The target is an HTH araC/xylS-type domain-containing protein from Streptomyces: MSSSARHSIEDYVDTTIAERPRVSDLARVAGLSPDYFTRVFRRTFGMPPREWIVRRRIQRAALLLDQADRSVAQVAAALGYTDSFLFSRQFKAVMGVAPQNYRSR

The starting binder is a nanobody (VHH): QVQLQESGGGLVQAGGSLRLSCAASGSISSSSNMGWYRQAPGKQREFVAISLSDGTIYAGSVKGRFTISRDNAKNTVYLQMNSLEPEDTAVYYCNVFQDNKKYWGQGTQVTVSA

Predicted complex (target, then binder):
């Protein structure tokens, strides 16, 4: 995957992170068919597109928690989570600690 | 234990450039998150840029002007700040997250005069 296409995907996901970007939208940004995109994405990023999107969303959550003015619930809501247990589980899977423990560290 | 030493802050005229550095003592994994936050007087601390093992993320207000980079051999993260504006005036903090632990630097002042 070209450096330009990689940057375009990252920019698209960052601007739509709370709106749950779809794999098909990433493929369109890259100018590739959906099936080919998934293979090339895995070679480029080392993981499937859906996993990468979850990881990027959780990394964004960690950044918001470090800004100090939002609760865990507010951060989850800002990133489009309606299920706080799902947010906490995904956050722990990506970051290694629960969101409350990440904040207090 | 990781200790962080920031440098490169100072006074610069609008339109100018600065390069911030953050050197980490101790062992830093290439998979650690290293990044920058800033806090202006009377404002909340805000995210600027972060280097992840699988990419980079920038705040919208700095995208295209700031570039984060890492030198893993030196355990150092950099923030190249171009086209600086008075609104960029703040204390800039280095941050590392590794092995379920978070580390902060003491900050370096950046002042952009009109």
């Amino acid at each position: 995957m070209s450096s330009s296409a990689r940057h375009s995907i990252e920019d698209y996901v960052d601007t739509t992170i709370a709106e749950r970007p779809r794999v098909s939208d990433l493929a369109r940004v890259a100018g590739l068919s959906p099936d080919y995109f998934t293979r090339v994405f895995r070679r480029t990023f080392g993981m499937p597109p859906r996993e990468w999107i979850v990881r990027r969303r959780i990394q964004r959550a960690a950044l918001l928690l470090d800004q100090a003015d939002r609760s865990v619930a507010q951060v989850a809501a800002a990133l489009g989570y309606t299920d706080s247990f799902l947010f906490s589980r995904q956050f722990k899977a990506v970051m290694g600690v629960a969101p409350q423990n990440y904040r207090s560290r | 234990q990781v200790q962080l030493q920031e440098s490169g802050g100072g006074l610069v005229q609008a339109g100018g450039s600065l390069r911030l550095s953050c050197a980490a003592s101790g062992s830093i994994s290439s998979s650690s998150n290293m990044g920058w936050y800033r806090q202006a007087p009377g404002k909340q601390r805000e995210f600027v840029a972060i280097s992840l093992s699988d990419g980079t993320i920038y705040a919208g207000s700095v995208k295209g002007r700031f570039t984060i980079s890492r030198d893993n051999a030196k355990n150092t993260v950099y923030l190249q700040m171009n086209s600086l504006e008075p609104e960029d005036t703040a204390v800039y903090y280095c941050n590392v997250f590794q092995d379920n632990k978070k580390y902060w630097g003491q900050g370096t002042q950046v002042t952009v005069s009109a």

The site is mostly helical. It combines a hydrophobic patch (the target's Leu63, Met95, Val97 and Tyr102) with polar target residues such as Arg55, Arg56, Gln59 and Asp66. The nanobody meets it mainly through CDR2, CDR3 and the framework.

All contacts and effects described here are computed from predicted structures and their interfaces, not measured. Numbering runs sequentially along each chain, without an antibody scheme. Each design is built on and compared with the parent sequence, the best one so far.

What does G55P/I57T do in CDR2?

It is predicted to destabilize the complex severely. In the parent sequence, Gly55 grazes the target's Glu10, and Ile57 rests against target Arg56 and Leu63. The new design has no reliable pose. Proline restricts the backbone and threonine offers less hydrophobic surface, so either could be responsible.

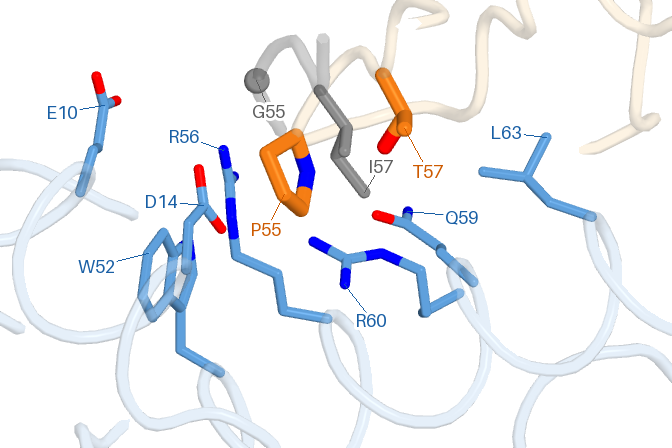
G55P/I57T near target Glu10, Arg56 and Leu63, with old side chains gray, new ones orange and target residues blue. Only one of the repeated predictions is pictured each time, with dashes for its possible hydrogen bonds; the text goes by what most predictions agree on, which may be fewer bonds.

How does F97Y/K102R fare in CDR3?

Predicted affinity decreases sharply. The binder's Phe97 originally lies against target Met95 and Tyr102, while its Lys102 forms a salt bridge with target Asp66 and a hydrogen bond to the backbone of target Tyr102. Both substitutions are conservative, yet together they leave the nanobody's placement uncertain.

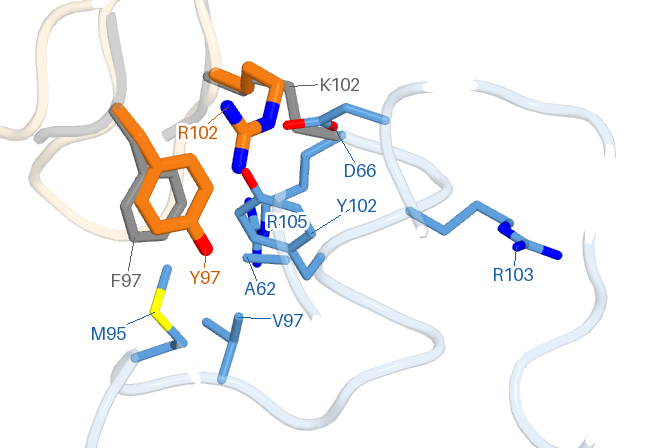
F97Y/K102R overlaid on the parent's pose, near target Asp66, Met95 and Tyr102.

What happens with G55Q?

The modelled interface deteriorates greatly, and no dependable pose emerges. Since the binder's Gly55 hardly contacts the target, its value may lie in a loop shape that glycine adopts more easily than glutamine or proline.

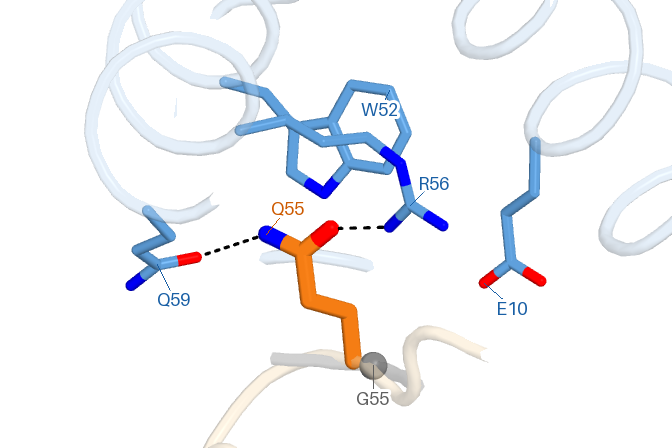
G55Q beside target Glu10, Trp52, Arg56 and Gln59.

What does K102R do on its own?

It is predicted to destabilize the complex strongly, leaving no trustworthy pose. Arginine keeps the positive charge, but its broad tip may not fit where lysine reaches both Asp66 and the Tyr102 backbone of the target.

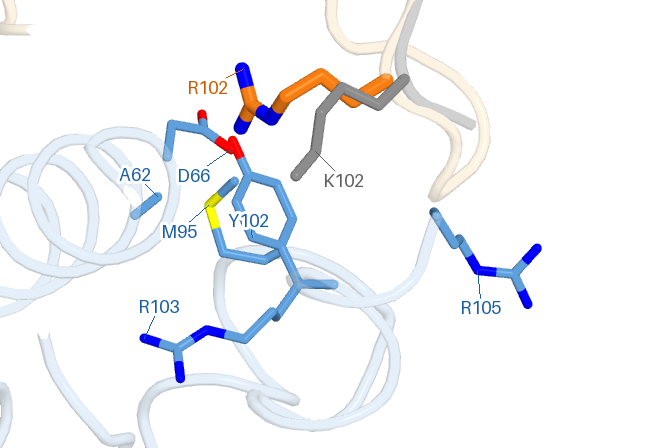
K102R overlaid on the parent's pose, near target Asp66 and Tyr102.

And K102G?

Predicted affinity decreases steeply, and the binding arrangement is unresolved. Glycine has no side chain to supply the salt bridge, hydrogen bond or packing. Together with the arginine result, this suggests that both lysine's charge and its shape matter.

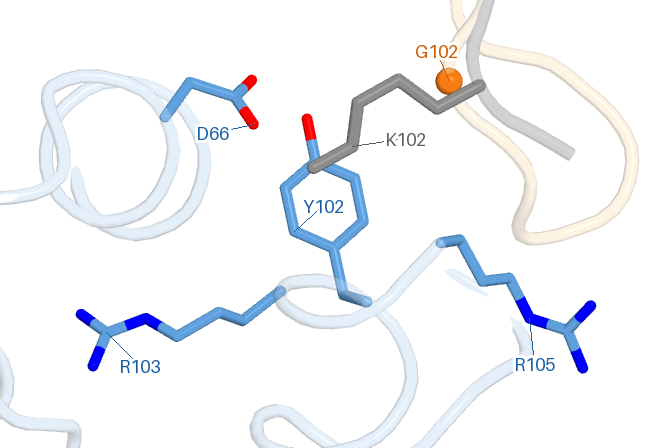
K102G overlaid on the parent's pose, near target Asp66, Tyr102 and Arg105.

What is the effect of F97R/N100R?

The modelled interface deteriorates severely. The binder's Phe97 and Asn100 originally cover target Met95, Gly96, Val97 and Tyr102. Charged arginines probably suit this largely nonpolar surface poorly, though there is no reliable pose and neither substitution is tested alone.

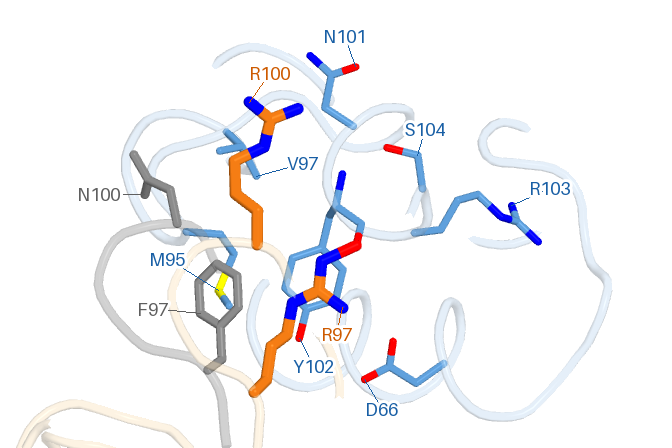
F97R/N100R beside target Met95, Val97 and Tyr102.

How does D54Y/K102W compare with the parent sequence?

Predicted affinity decreases greatly, and the nanobody cannot be placed with confidence. Each substitution removes a salt-bridging charge: binder Asp54 pairs with target Arg55, and binder Lys102 with target Asp66. Aromatic rings cannot recreate those ion pairs.

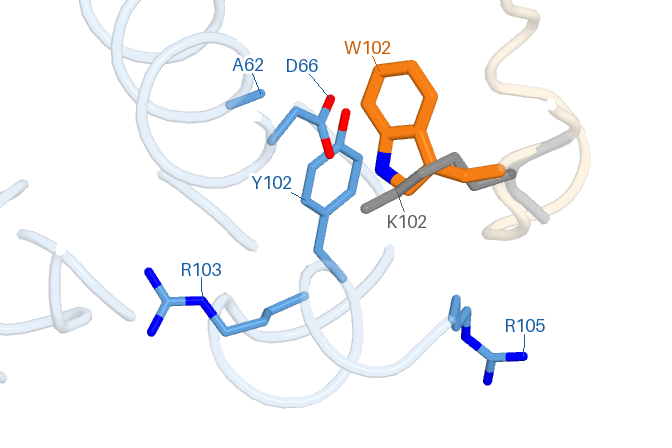
K102W overlaid on the parent's pose, near target Asp66 and Tyr102.

What does L52F/F97W do?

It is predicted to stabilize the complex, and this design becomes the parent sequence. The binder's Phe52 keeps leucine's contact with target Gln59 and also reaches Leu63. Its Trp97 still lies against target Met95 and Tyr102, adds Val97, and hydrogen-bonds to the Met95 backbone, which a phenylalanine ring cannot do.

Elsewhere, binder Asp54 replaces Asn33 as a hydrogen-bond partner of target Gln59, and binder Phe47 and Ile57 gain contacts with target Arg60 and Gln59, respectively. The larger rings probably fill the hydrophobic patch better, but this design cannot separate their contributions.

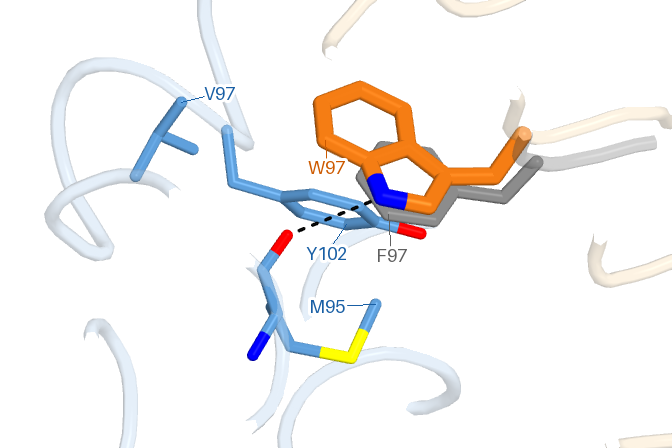
F97W beside target Met95, Val97 and Tyr102.

What follows from S53G?

Predicted affinity decreases. The binder's Ser53 only brushes target Arg55, and glycine makes no lasting contact. Binder Phe47 also parts from target Arg60. These small changes explain little, although a looser CDR2 is one possibility.

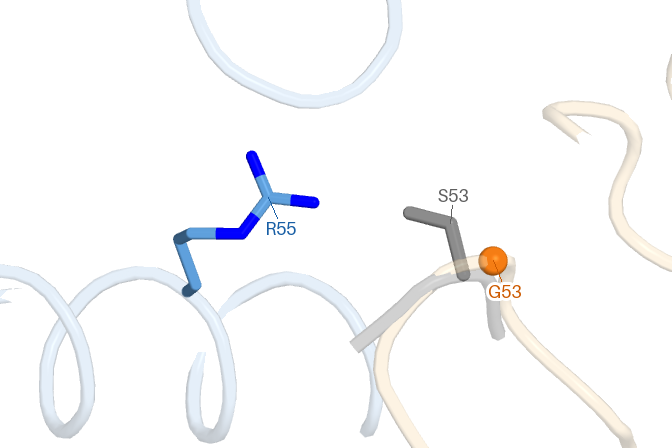
S53G beside target Arg55.

How does W97E/K102E fare?

It is predicted to destabilize the complex heavily, with no settled pose. One glutamate replaces the ring lying on target Met95, Val97 and Tyr102. The other would face target Asp66 with a like charge. Lost packing and repulsion could both contribute.

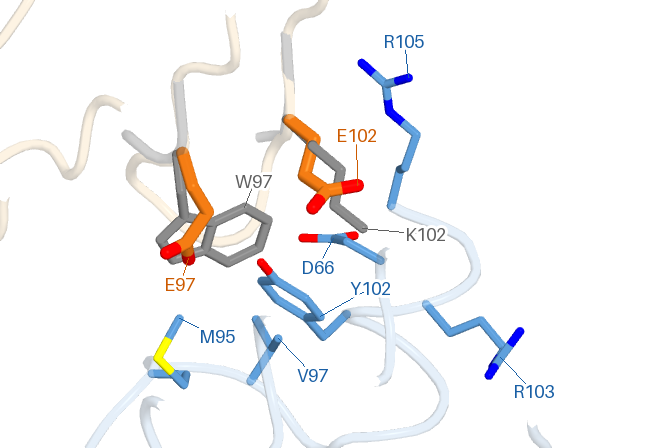
W97E/K102E overlaid on the parent's pose, near target Asp66, Met95 and Tyr102.

What about Y103K?

Predicted affinity is essentially unchanged, and the parent sequence is kept. Neither tyrosine nor lysine at this binder position touches the target consistently, which probably explains the tolerance.

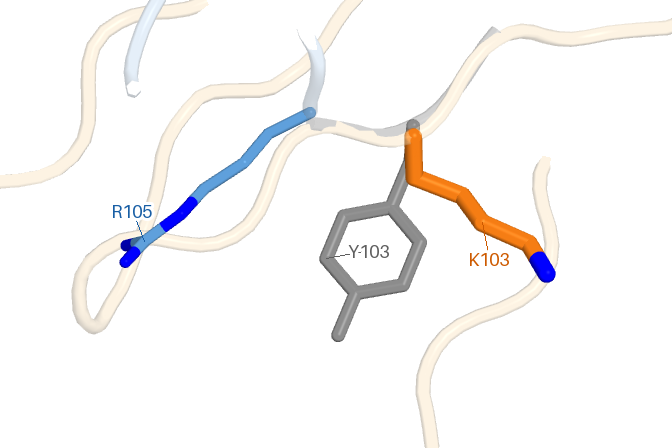
Y103K with target Arg105.

What happens with D54N/Y103P?

The modelled interface deteriorates. The binder's Asn54 keeps the hydrogen bond to target Gln59 but loses aspartate's salt bridge to Arg55 and contact with Met47. The salt bridge between binder Lys63 and target Asp14 also goes. The missing charge is a plausible cause, though proline could disturb the backbone without touching the target.

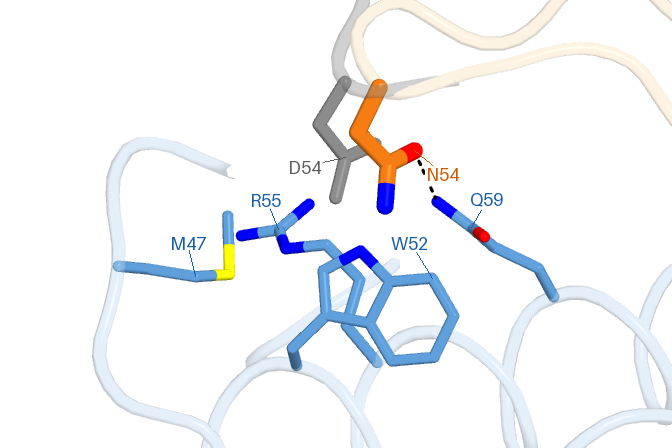
D54N beside target Met47, Arg55 and Gln59.

What is the effect of I57F/W97F?

Predicted affinity decreases. The binder's Phe57 adds target Arg60 to isoleucine's contacts, while its Phe47 loses that same partner. Binder Phe97 gives up tryptophan's contact with target Val97 and its hydrogen bond to the Met95 backbone. Those losses may outweigh the added contact, or the ring at position 57 may itself fit poorly.

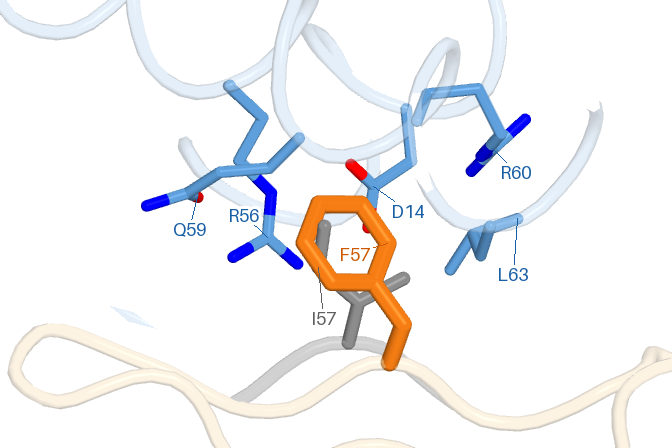
I57F beside target Arg56, Gln59, Arg60 and Leu63.

How does I50R/F52T fare?

The modelled interface deteriorates greatly. The binder's Arg50 touches target Leu63 as isoleucine does, but its Thr52 loses Leu63 and retains only target Gln59. A charge beside this hydrophobic residue and reduced cover over it may both be costly.

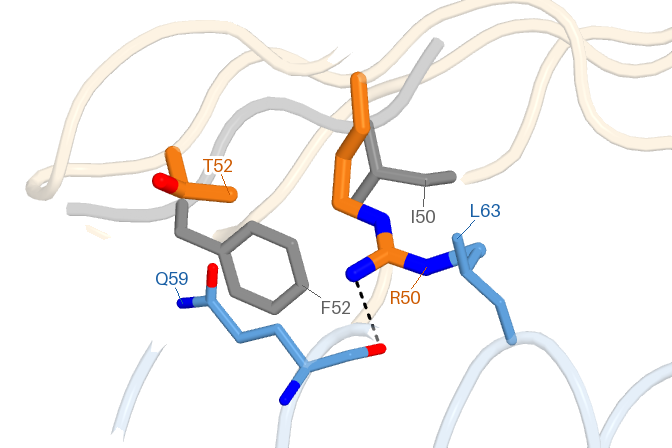
I50R/F52T beside target Gln59 and Leu63.

What does I50Y do?

Predicted affinity increases greatly, and this design becomes the parent sequence. Tyrosine, like isoleucine, rests on target Leu63, so its own contacts do not explain the gain. Among its neighbours, binder Phe52 now reaches target Met95, and binder Tyr37 trades its hydrogen bond with target Asp66 for one to the Leu63 backbone. The larger ring may help them settle around the patch, even though binder Phe47 loses target Arg60.

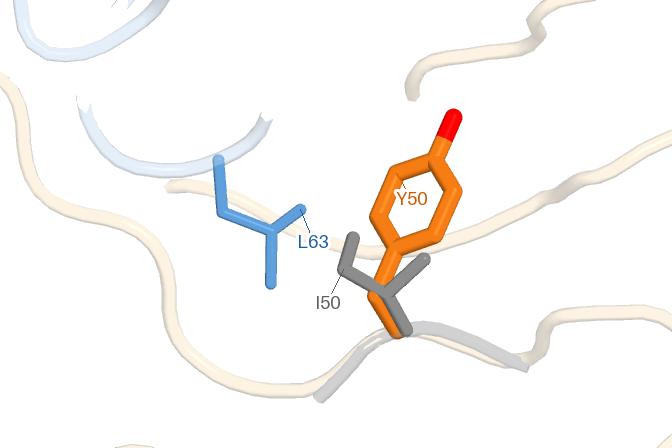
I50Y beside target Leu63.

What happens with F52T alone?

It is predicted to destabilize the complex severely, and no credible pose remains. The binder's Phe52 spans target Gln59, Leu63 and Met95, a stretch that the small, polar threonine probably cannot cover.

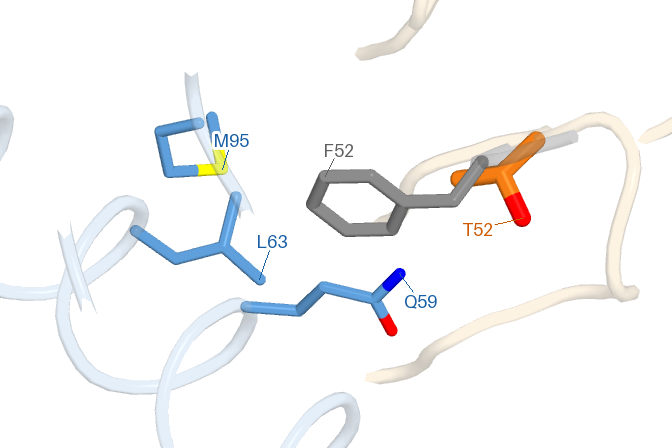
F52T overlaid on the parent's pose, near target Gln59, Leu63 and Met95.

And F52L, which restores the starting residue?

Predicted affinity decreases sharply. Leucine keeps target Gln59 but loses Leu63 and Met95. This isolates the value of the binder's Phe52 in the current parent sequence, and suggests that hydrophobicity is not enough without the ring's reach.

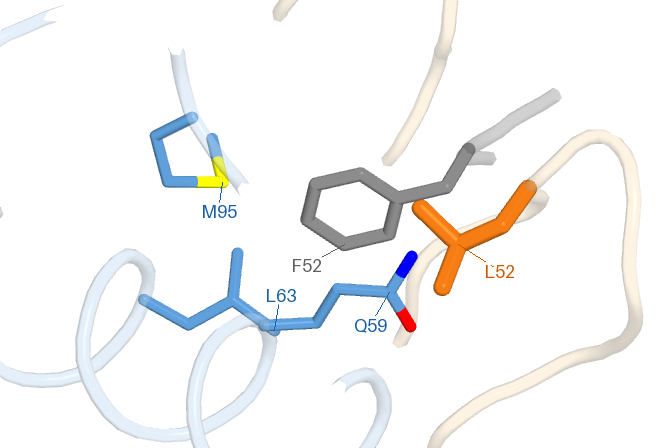
F52L beside target Gln59, Leu63 and Met95.

What follows from N100W?

The modelled interface deteriorates severely. In the parent sequence, Asn100 lies against target Val97, and its backbone hydrogen-bonds to target Arg105. Tryptophan may be too bulky here, although the pose is too uncertain to confirm it.

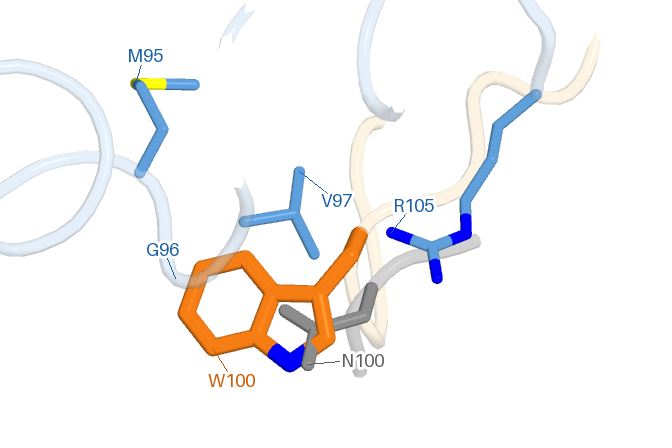
N100W overlaid on the parent's pose, near target Gly96, Val97 and Arg105.

How does F52S/W97F compare with the parent sequence?

It is predicted to destabilize the complex strongly. The binder's Ser52 loses target Leu63 and Met95 and only grazes Gln59. Its Phe97 loses target Val97, Arg105 and the hydrogen bond to the Met95 backbone. Binder Tyr50 gains a hydrogen bond to target Gln59, which apparently cannot make up for the reduced aromatic cover.

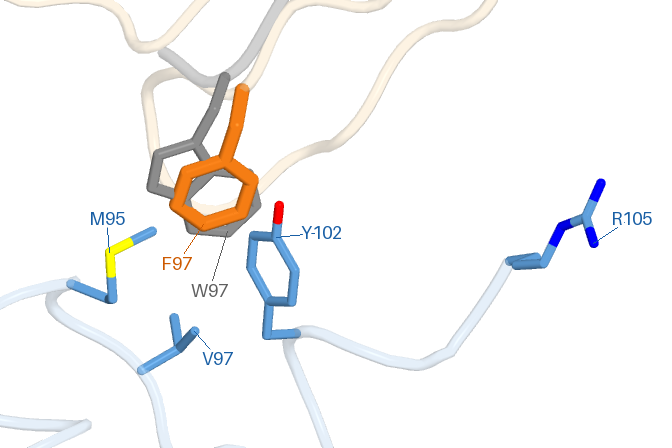
W97F beside target Met95, Val97, Tyr102 and Arg105.

The best design overall carries I50Y/L52F/F97W. Its interface is confidently modelled, and its predicted affinity is far higher than that of the starting nanobody: QVQLQESGGGLVQAGGSLRLSCAASGSISSSSNMGWYRQAPGKQREFVAYSFSDGTIYAGSVKGRFTISRDNAKNTVYLQMNSLEPEDTAVYYCNVWQDNKKYWGQGTQVTVSA

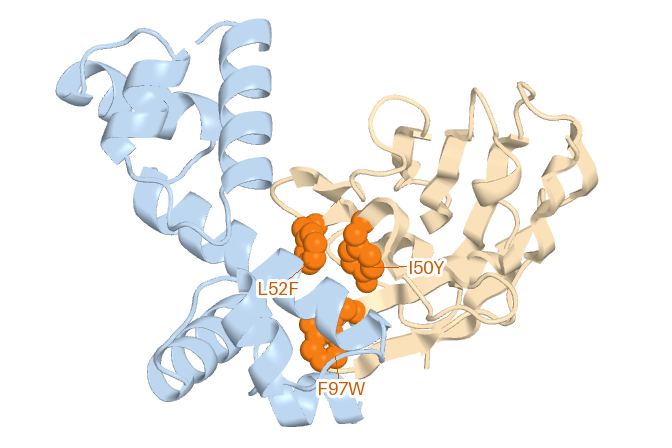
The whole final complex, with the target pale blue, the binder pale orange and the I50Y/L52F/F97W side chains as orange spheres.

What does this target want from a binder?

The predictions favor aromatic side chains over its hydrophobic patch: binder Tyr50 on target Leu63, binder Phe52 across target Gln59, Leu63 and Met95, and binder Trp97 against target Met95, Val97 and Tyr102. Single substitutions support the first two, while the case for tryptophan rests on its contacts and on combined substitutions.

Around that core, they favor binder Lys102 paired with target Asp66, along with Gly55 and Ser53 in CDR2. Less directly, they support binder Asp54 opposite target Arg55, and binder Ile57 against target Arg56 and Leu63. Binder position 103 accepts tyrosine or lysine.

In the binder, the predictions argue against shrinking position 52, placing tryptophan at 100, or replacing Lys102, even with arginine. Charged residues at positions 50 and 97 also look unfavorable, though they appear only alongside other substitutions.